# Changing a minibinder against a UPF0033 domain-containing protein

Target, a UPF0033 domain-containing protein: MSDFKVAPDGLEVAAVLDAKGLSCPMPLLRTKKEIGKLKSGEILQVDGTDPGSRNDIPGWCERAGHEYLGEKEESGYISFFIKKG

Starting binder: SYEELARRLIRSISELKSAVNILEKKGKLSFDEMRKVRSLIRTSREIASKLREAIKRGESFGEWDEMDVRLLIEIIEEVIERLKALQ

Predicted complex (target, then binder):
């Protein structure tokens, strides 16, 4: 439960959403908006600083039928990777 | 203003998500927590209804576009449904 899924290297992303500096519920709101623009199988990268997103995004992916590929810790933010279902 | 109603939903989402976390960890809410949650659900549904009507009428939401408001309504409804499922 305290361990976060780490995304594989070398993912080919279709879009990158900059959600750094946004707080609940804006990272999720923006993620829903951007993933709606993608085709099934395409990958969205979400860059965020809200620690709540580490639980919100995977939970939402499960409920919405998207595949959560994991996260990568960067300098000052976290990248989340979502494959549109 | 409709923009202020949207901001109230944002605050409600944060508080209701906190209640979801409590339910997932402890399995129950205190009496006071439950009273607050019921009140927030009621007012959030009223606000969502007003925002849906404003969207139908083509009203302005200030800096927010219509899609942002639609998605905000979706998020509050999803949190409410999650709370119902946990109770």
């Amino acid at each position: 439960m305290s361990d976060f899924k780490v995304a594989p290297d070398g993912l080919e992303v279709a879009a990158v959403l900059d959600a750094k500096g946004l707080s609940c519920p804006m990272p999720l709101l923006r993620t829903k908006k951007e993933i709606g623009k993608l085709k099934s199988g395409e990958i969205l990268q979400v860059d965020g600083t809200d620690p709540g997103s580490r639980n919100d995004i995977p939970g939402w992916c499960e409920r919405a039928g998207h595949e959560y590929l994991g996260e990568k810790e960067e300098s000052g933010y976290i990248s989340f990777f979502i494959k549109k279902g | 203003s409709y923009e202020e109603l949207a901001r109230r939903l944002i605050r409600s989402i944060s508080e209701l998500k906190s209640a979801v976390n409590i339910l997932e960890k402890k399995g129950k809410l205190s009496f006071d927590e439950m009273r607050k949650v019921r009140s927030l659900i009621r007012t959030s549904r009223e606000i969502a209804s007003k925002l849906r009507e404003a969207i139908k009428r083509g009203e302005s939401f200030g800096e927010w576009d219509e899609m942002d408001v639609r998605l905000l309504i979706e998020i509050i409804e999803e949190v409410i449904e999650r709370l119902k499922a946990l109770q």

Every structure and binding outcome here comes from computation rather than experiment.

## Round 1: L71E

If L71E is made, the binder is predicted to bind much worse than the starting design, our first incumbent. L71, on binder helix 3, rests against the target's L29, K32 and K33. Glutamate might seem to suit two lysines, but the variant cannot be placed reliably. Leucine probably matters because it covers L29 and the greasy stems of those lysines.

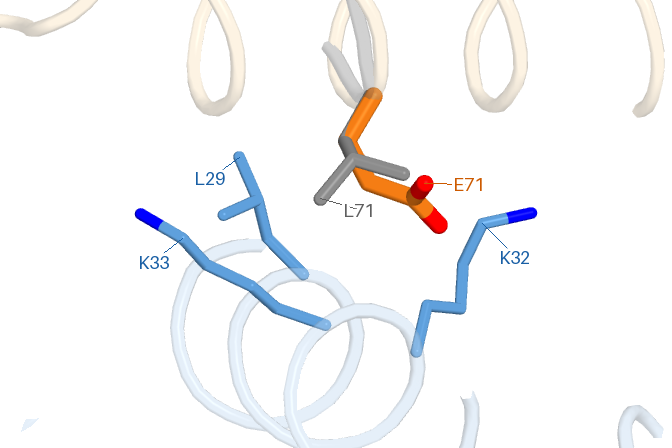
L71E overlaid on the earlier pose by target L29, K32 and K33, with the old side chain gray, the new one orange and target residues blue. Each close-up shows one of several predicted models, with close polar atoms joined by dashes; the description keeps to bonds found in a majority of the models.

## Round 2: I75A

For I75A, the prediction is strongly unfavorable. One turn along helix 3, I75 nestles among target P25, L28, L29 and K32. With alanine, no dependable complex emerges, likely because a methyl group cannot fill that hydrophobic patch.

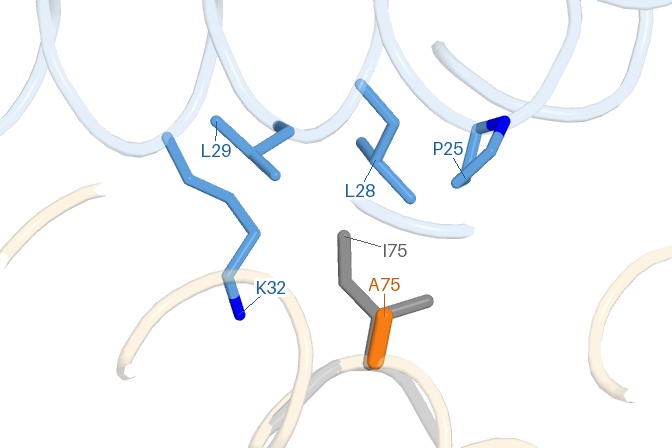
I75A overlaid on the earlier pose, with target P25, L28, L29 and K32.

## Round 3: D68S + L71F + E78R

The D68S + L71F + E78R variant's predicted binding falls far below the incumbent's. Binder D68 and E78 form salt bridges with target K33 and K32, respectively. This variant removes both acids, puts a positive charge near K32 and enlarges position 71. Its placement is uncertain, and the blame cannot be divided.

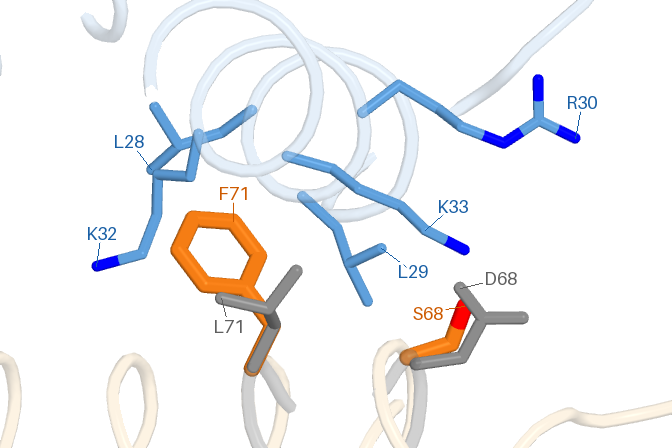
L71F and D68S overlaid on the earlier pose, with target L28, L29, R30, K32 and K33.

## Round 4: D68W

D68W is a probable major impairment. A bulky neutral ring replaces the binder aspartate paired with target K33, and the model finds no convincing arrangement. Lost charge, crowding or both could be responsible.

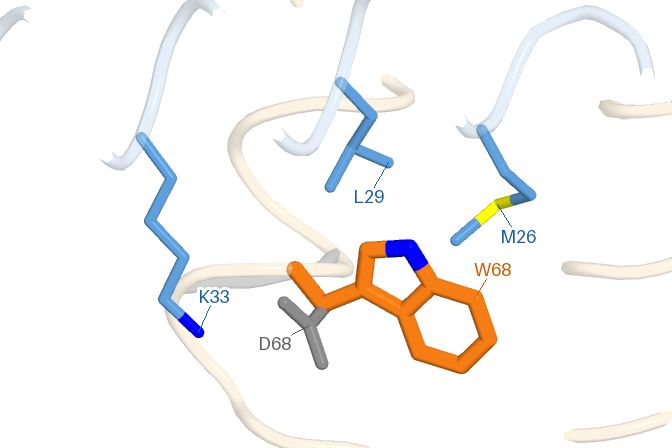
D68W overlaid on the earlier pose, with target M26, L29 and K33.

## Round 5: I13M + L71M + E78G

With I13M + L71M + E78G, the modelled interaction is badly undermined. I13, on binder helix 1, touches target P25. Methionine keeps positions 13 and 71 hydrophobic but alters their shape, while glycine removes the acid facing target K32 and tends to loosen helices. Any of these might explain why the docking becomes unreliable.

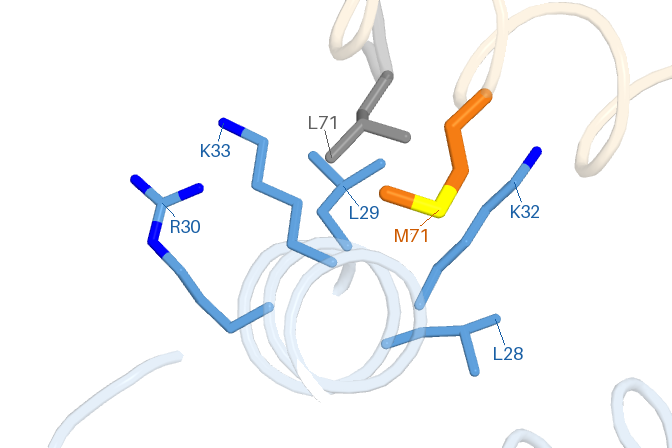
L71M with target L28, L29, R30, K32 and K33.

## Round 6: L71Q

Make L71Q, and the binder is expected to bind worse. The leucine's contacts with target L29, K32 and K33 again give way to an uncertain placement. Neutral glutamine costs less than glutamate did, suggesting that polarity is unwelcome here and a negative charge adds to the penalty.

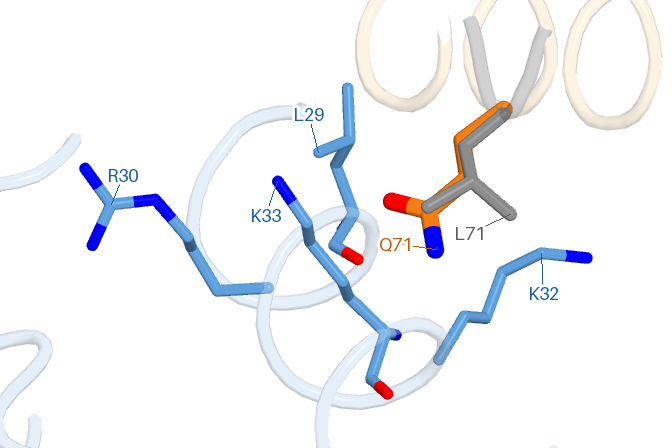
L71Q overlaid on the earlier pose, with target L29, R30, K32 and K33.

## Round 7: I10M + L71R + L72I

I10M + L71R + L72I computes as unfavorable. Binder I10 only grazes target P25, while L71 and L72 both lean on target L29. No trustworthy complex results. Arginine beside two target lysines is a reasonable suspect, but it is not tested alone.

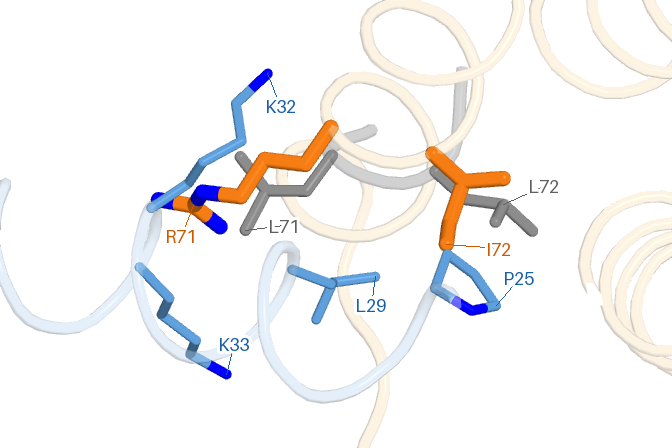
L71R and L72I with target P25, L29, K32 and K33.

## Round 8: A19L

The A19L variant outperforms the incumbent in predicted binding and takes its place. Position 19, on binder helix 1, has no consistent contact with the target as either residue, so contacts do not explain the gain. Leucine may improve the binder's internal packing, though that is a guess.

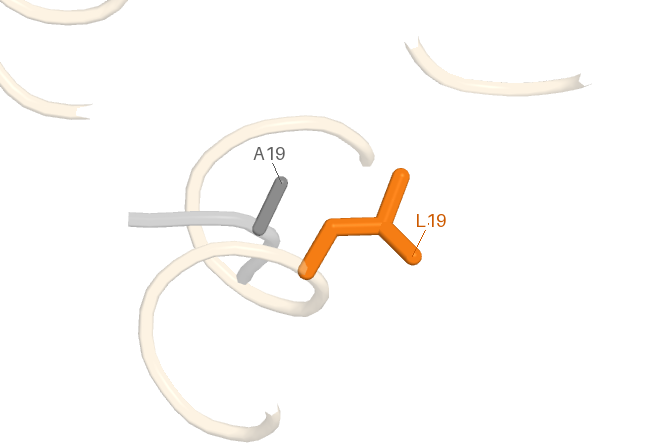
A19L, with no target residue close enough to draw.

## Round 9: D68S

D68S, tried on the A19L incumbent, is a probable large setback. The salt bridge to target K33 disappears, and serine merely brushes L29 and K32. The binder shifts, and its D65, M67 and L71 all lose K33 too. New contacts from L71, L72 and E74 to target L28, P25 and R63, respectively, do not compensate. Since both small serine and large tryptophan fare badly, the aspartate's charge is probably what counts.

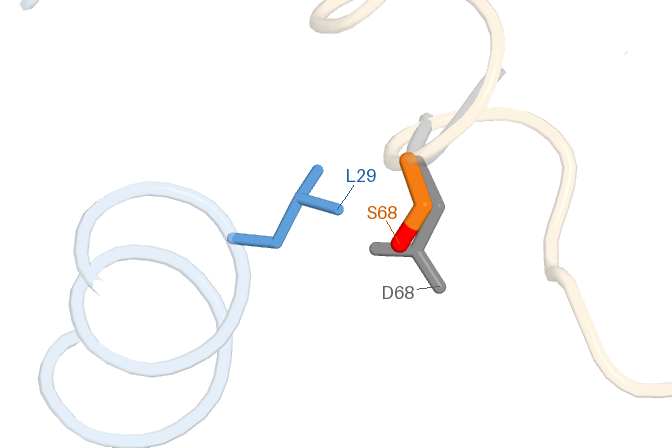
D68S with target L29, the old binder overlaid on the new pose.

## Round 10: E74Y + I75F + E78F

Under E74Y + I75F + E78F, the predicted interaction is severely weakened. Binder E74 and E78 both pair with target K32, with I75 on the hydrophobic patch beside them. Three aromatic rings remove both charge pairs and add considerable bulk, and no clear binding mode remains. The individual costs are unknown.

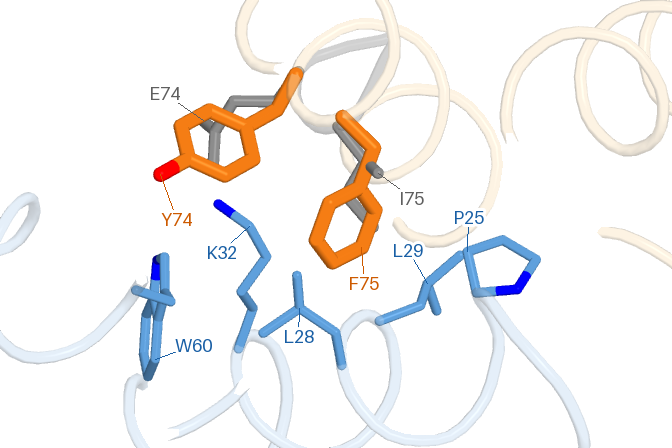
I75F and E74Y overlaid on the earlier pose, with target P25, L28, L29, K32 and W60.

## Round 11: D32R + S39M + W64D

If D32R + S39M + W64D is made, the binder should bind better according to the model, and this becomes the incumbent. Binder W64, by now only skimming target L29, becomes an aspartate that makes a salt bridge and a backbone hydrogen bond with K33. On helix 2, M39 reaches target C24 where serine had no lasting contact. Binder position 32 stays off the interface.

The binder also shifts. Helix 1 residues I10, I13 and K17 let go of target P25 and C24, while on helix 2, L40 and T43 meet P25 and K36 pairs with target D56. An acid suits K33 and methionine suits the nonpolar loop, but the credit belongs to the set.

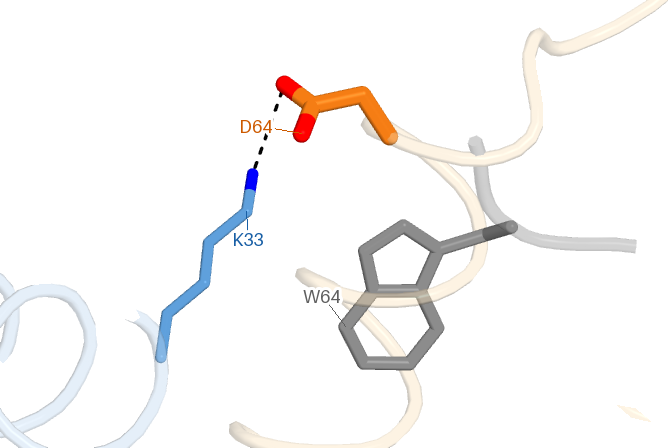
W64D with target K33, the old binder overlaid on the new pose.

## Round 12: K36I + D64W + L71V

For K36I + D64W + L71V, the forecast is heavily unfavorable. The binder gives up its salt bridges from K36 to target D56 and from D64 to K33, and shortens the side chain covering L29. The model cannot settle on a complex, and any of the three could contribute.

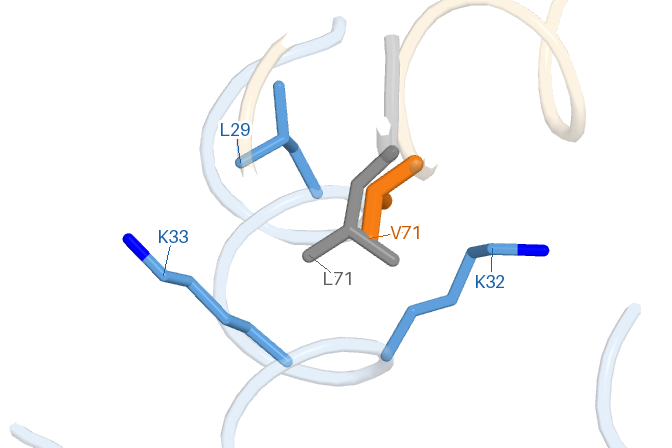
L71V with target L29, K32 and K33.

## Round 13: R82E

The R82E variant's predicted binding roughly parallels the incumbent's. Late in helix 3, binder R82 lies against target R63, positive beside positive. Glutamate turns this into a salt bridge, and binder E78 gains one with R63 too. The contacts look better without a clear benefit, perhaps because exposed charges are already well served by water. The incumbent keeps R82.

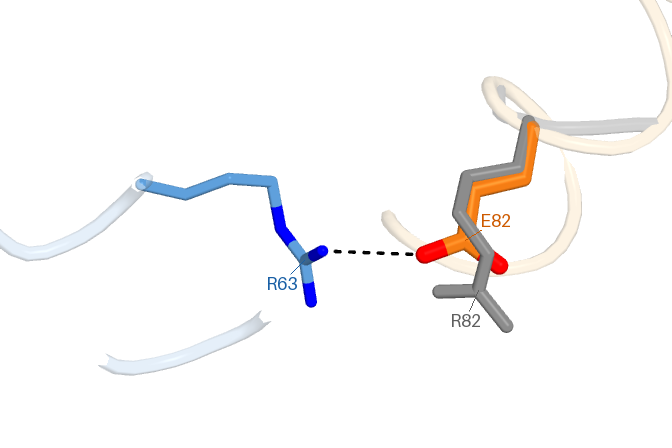
R82E with target R63, the old binder overlaid on the new pose.

## Round 14: I75R

I75R is a probable steep loss. In the incumbent, binder I75 contacts target L28, L29 and K32. Arginine brings a positive charge to that greasy spot beside a lysine, and the placement becomes doubtful. Together with I75A, this suggests the site needs both bulk and nonpolar character.

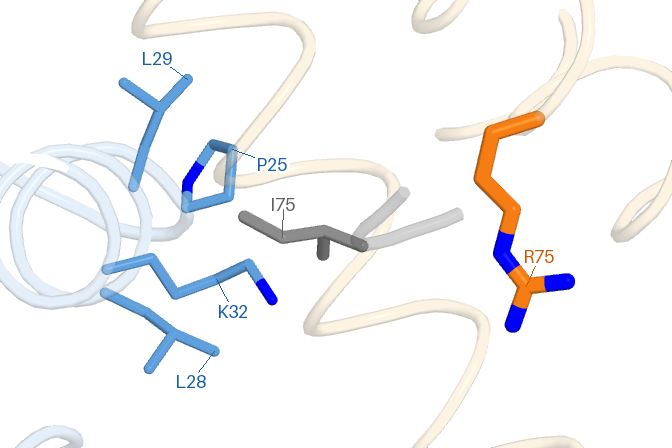
I75R overlaid on the earlier pose, with target P25, L28, L29 and K32.

## Round 15: M39S + D64W + L83Y

With M39S + D64W + L83Y, the computed interaction suffers greatly. The binder docks differently: S39 loses methionine's contact with target C24, and W64 lies on M26 and L29 instead of bonding to K33. Position 83 makes no regular target contact either way. Reversing two round 11 changes supports their joint value, although L83Y clouds the comparison.

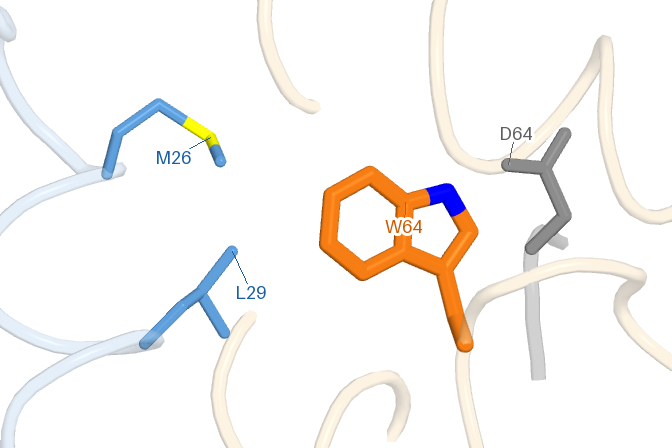
D64W with target M26 and L29, the old binder overlaid on the new pose.

## Round 16: L19A + E24K + K36R

Make L19A + E24K + K36R, and predicted binding is far worse. Binder positions 19 and 24 are off the interface, while K36 pairs with target D56. Arginine preserves that charge, yet no credible complex appears. Undoing the helpful A19L may contribute, but the contacts cannot single out a cause.

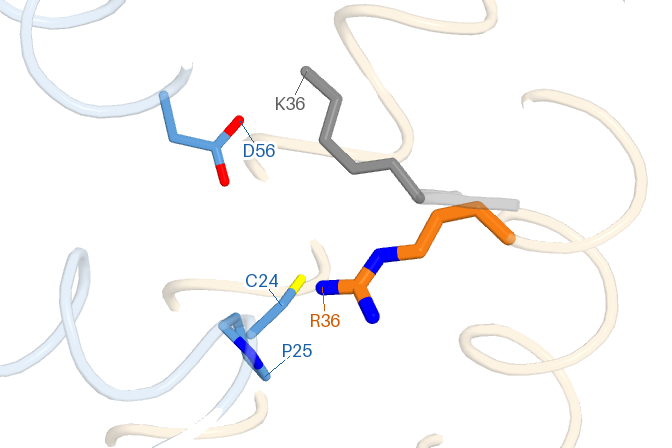
K36R overlaid on the earlier pose, with target C24, P25 and D56.

## Round 17: D64N + D68N + E78Q

D64N + D68N + E78Q comes out sharply unfavorable in the prediction. Binder D64 and D68 pair with target K33, and E78 with K32. The amides keep nearly the same shapes and can still hydrogen bond, yet the binder has no reliable position. This is good evidence that the negative charge matters, at least collectively.

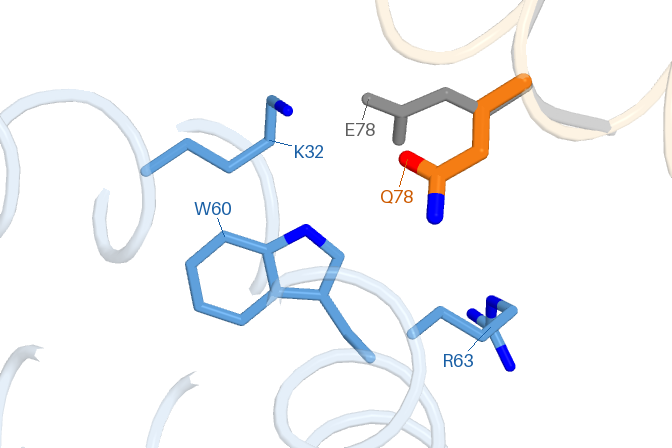
E78Q overlaid on the earlier pose, with target K32, W60 and R63.

## Round 18: R82Q

The R82Q variant beats the incumbent in predicted binding and replaces it. Binder Q82 only lightly touches target R63, and the like-charge pairing is gone. Relief of repulsion is plausible but cannot be the whole story, since glutamate also removed it without a gain. The contacts do not explain glutamine's advantage.

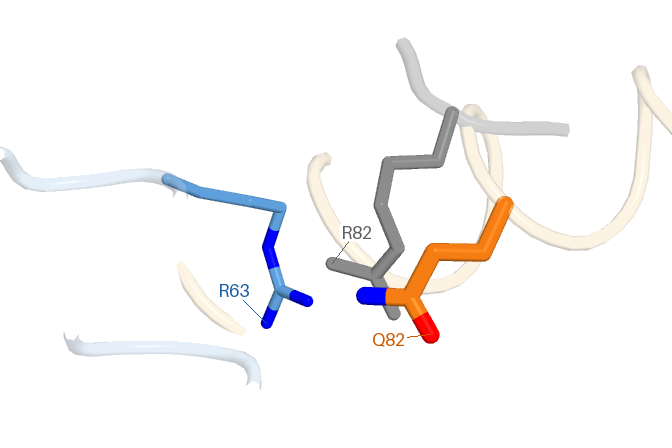
R82Q with target R63.

## Round 19: K36R + D64Y + Q82E

K36R + D64Y + Q82E is a probable serious impairment. None of the three new residues holds on to the target, so the salt bridges from position 36 to target D56 and from 64 to K33 are lost. The binder shifts, with I10 and I13 returning to target P25 as M39, L40 and T43 leave the loop. A new pairing of binder E78 with target R63 does not rescue it, and the incumbent stays.

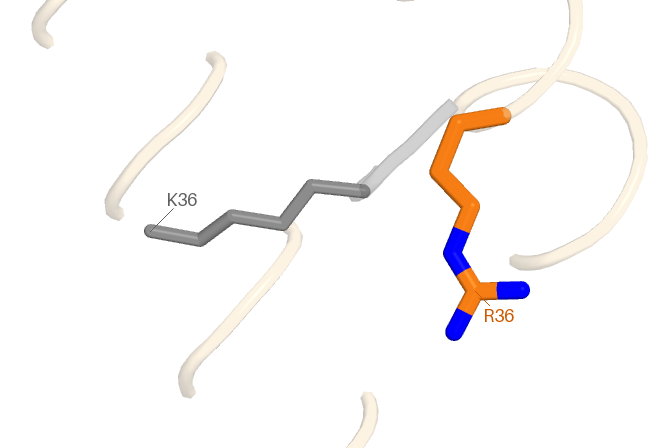
K36R with the old binder overlaid on the new pose and no target residue close enough to draw.

## The final design

The best design carries A19L + D32R + S39M + W64D + R82Q. It is predicted to bind far better than the start, with a confidently modelled interface.

Final binder: SYEELARRLIRSISELKSLVNILEKKGKLSFREMRKVRMLIRTSREIASKLREAIKRGESFGEDDEMDVRLLIEIIEEVIEQLKALQ

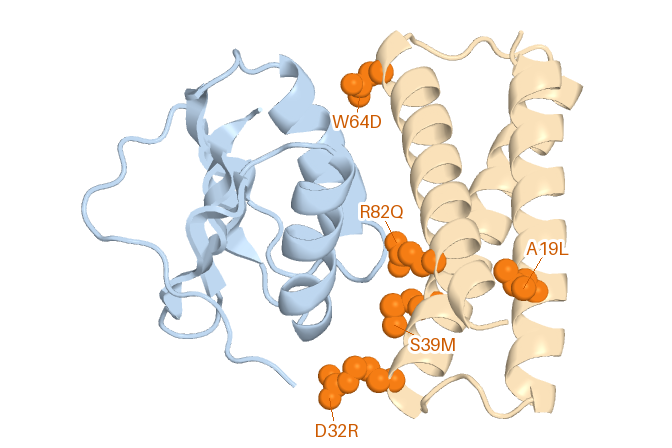
The whole final complex, with the target pale blue, the binder pale orange and side chains that differ from the start as orange spheres.

## What this target wants

The predictions favor a hydrophobic center on binder helix 3, where L71, L72 and I75 cover target P25, L28, L29 and the stems of K32 and K33. Keep leucine at 71 and isoleucine at 75. Polar replacements at either site and alanine at 75 score poorly, as does every combination containing another hydrophobe there.

Around that center, they favor acids: binder D64 and D68 for target K33, with D68 also reaching R30, and E74 and E78 for K32. D68 has the clearest individual support. Avoid trading these acids for amides or aromatics.

On helix 2, the favored arrangement puts binder M39 against target S23 and C24, L40 and T43 against P25, and K36 opposite D56, though none is tested alone. Neutral glutamine is preferred at binder position 82 near target R63, where adding a salt bridge brings no predicted gain. Leucine is favored at binder position 19, even though it makes no steady contact with the target.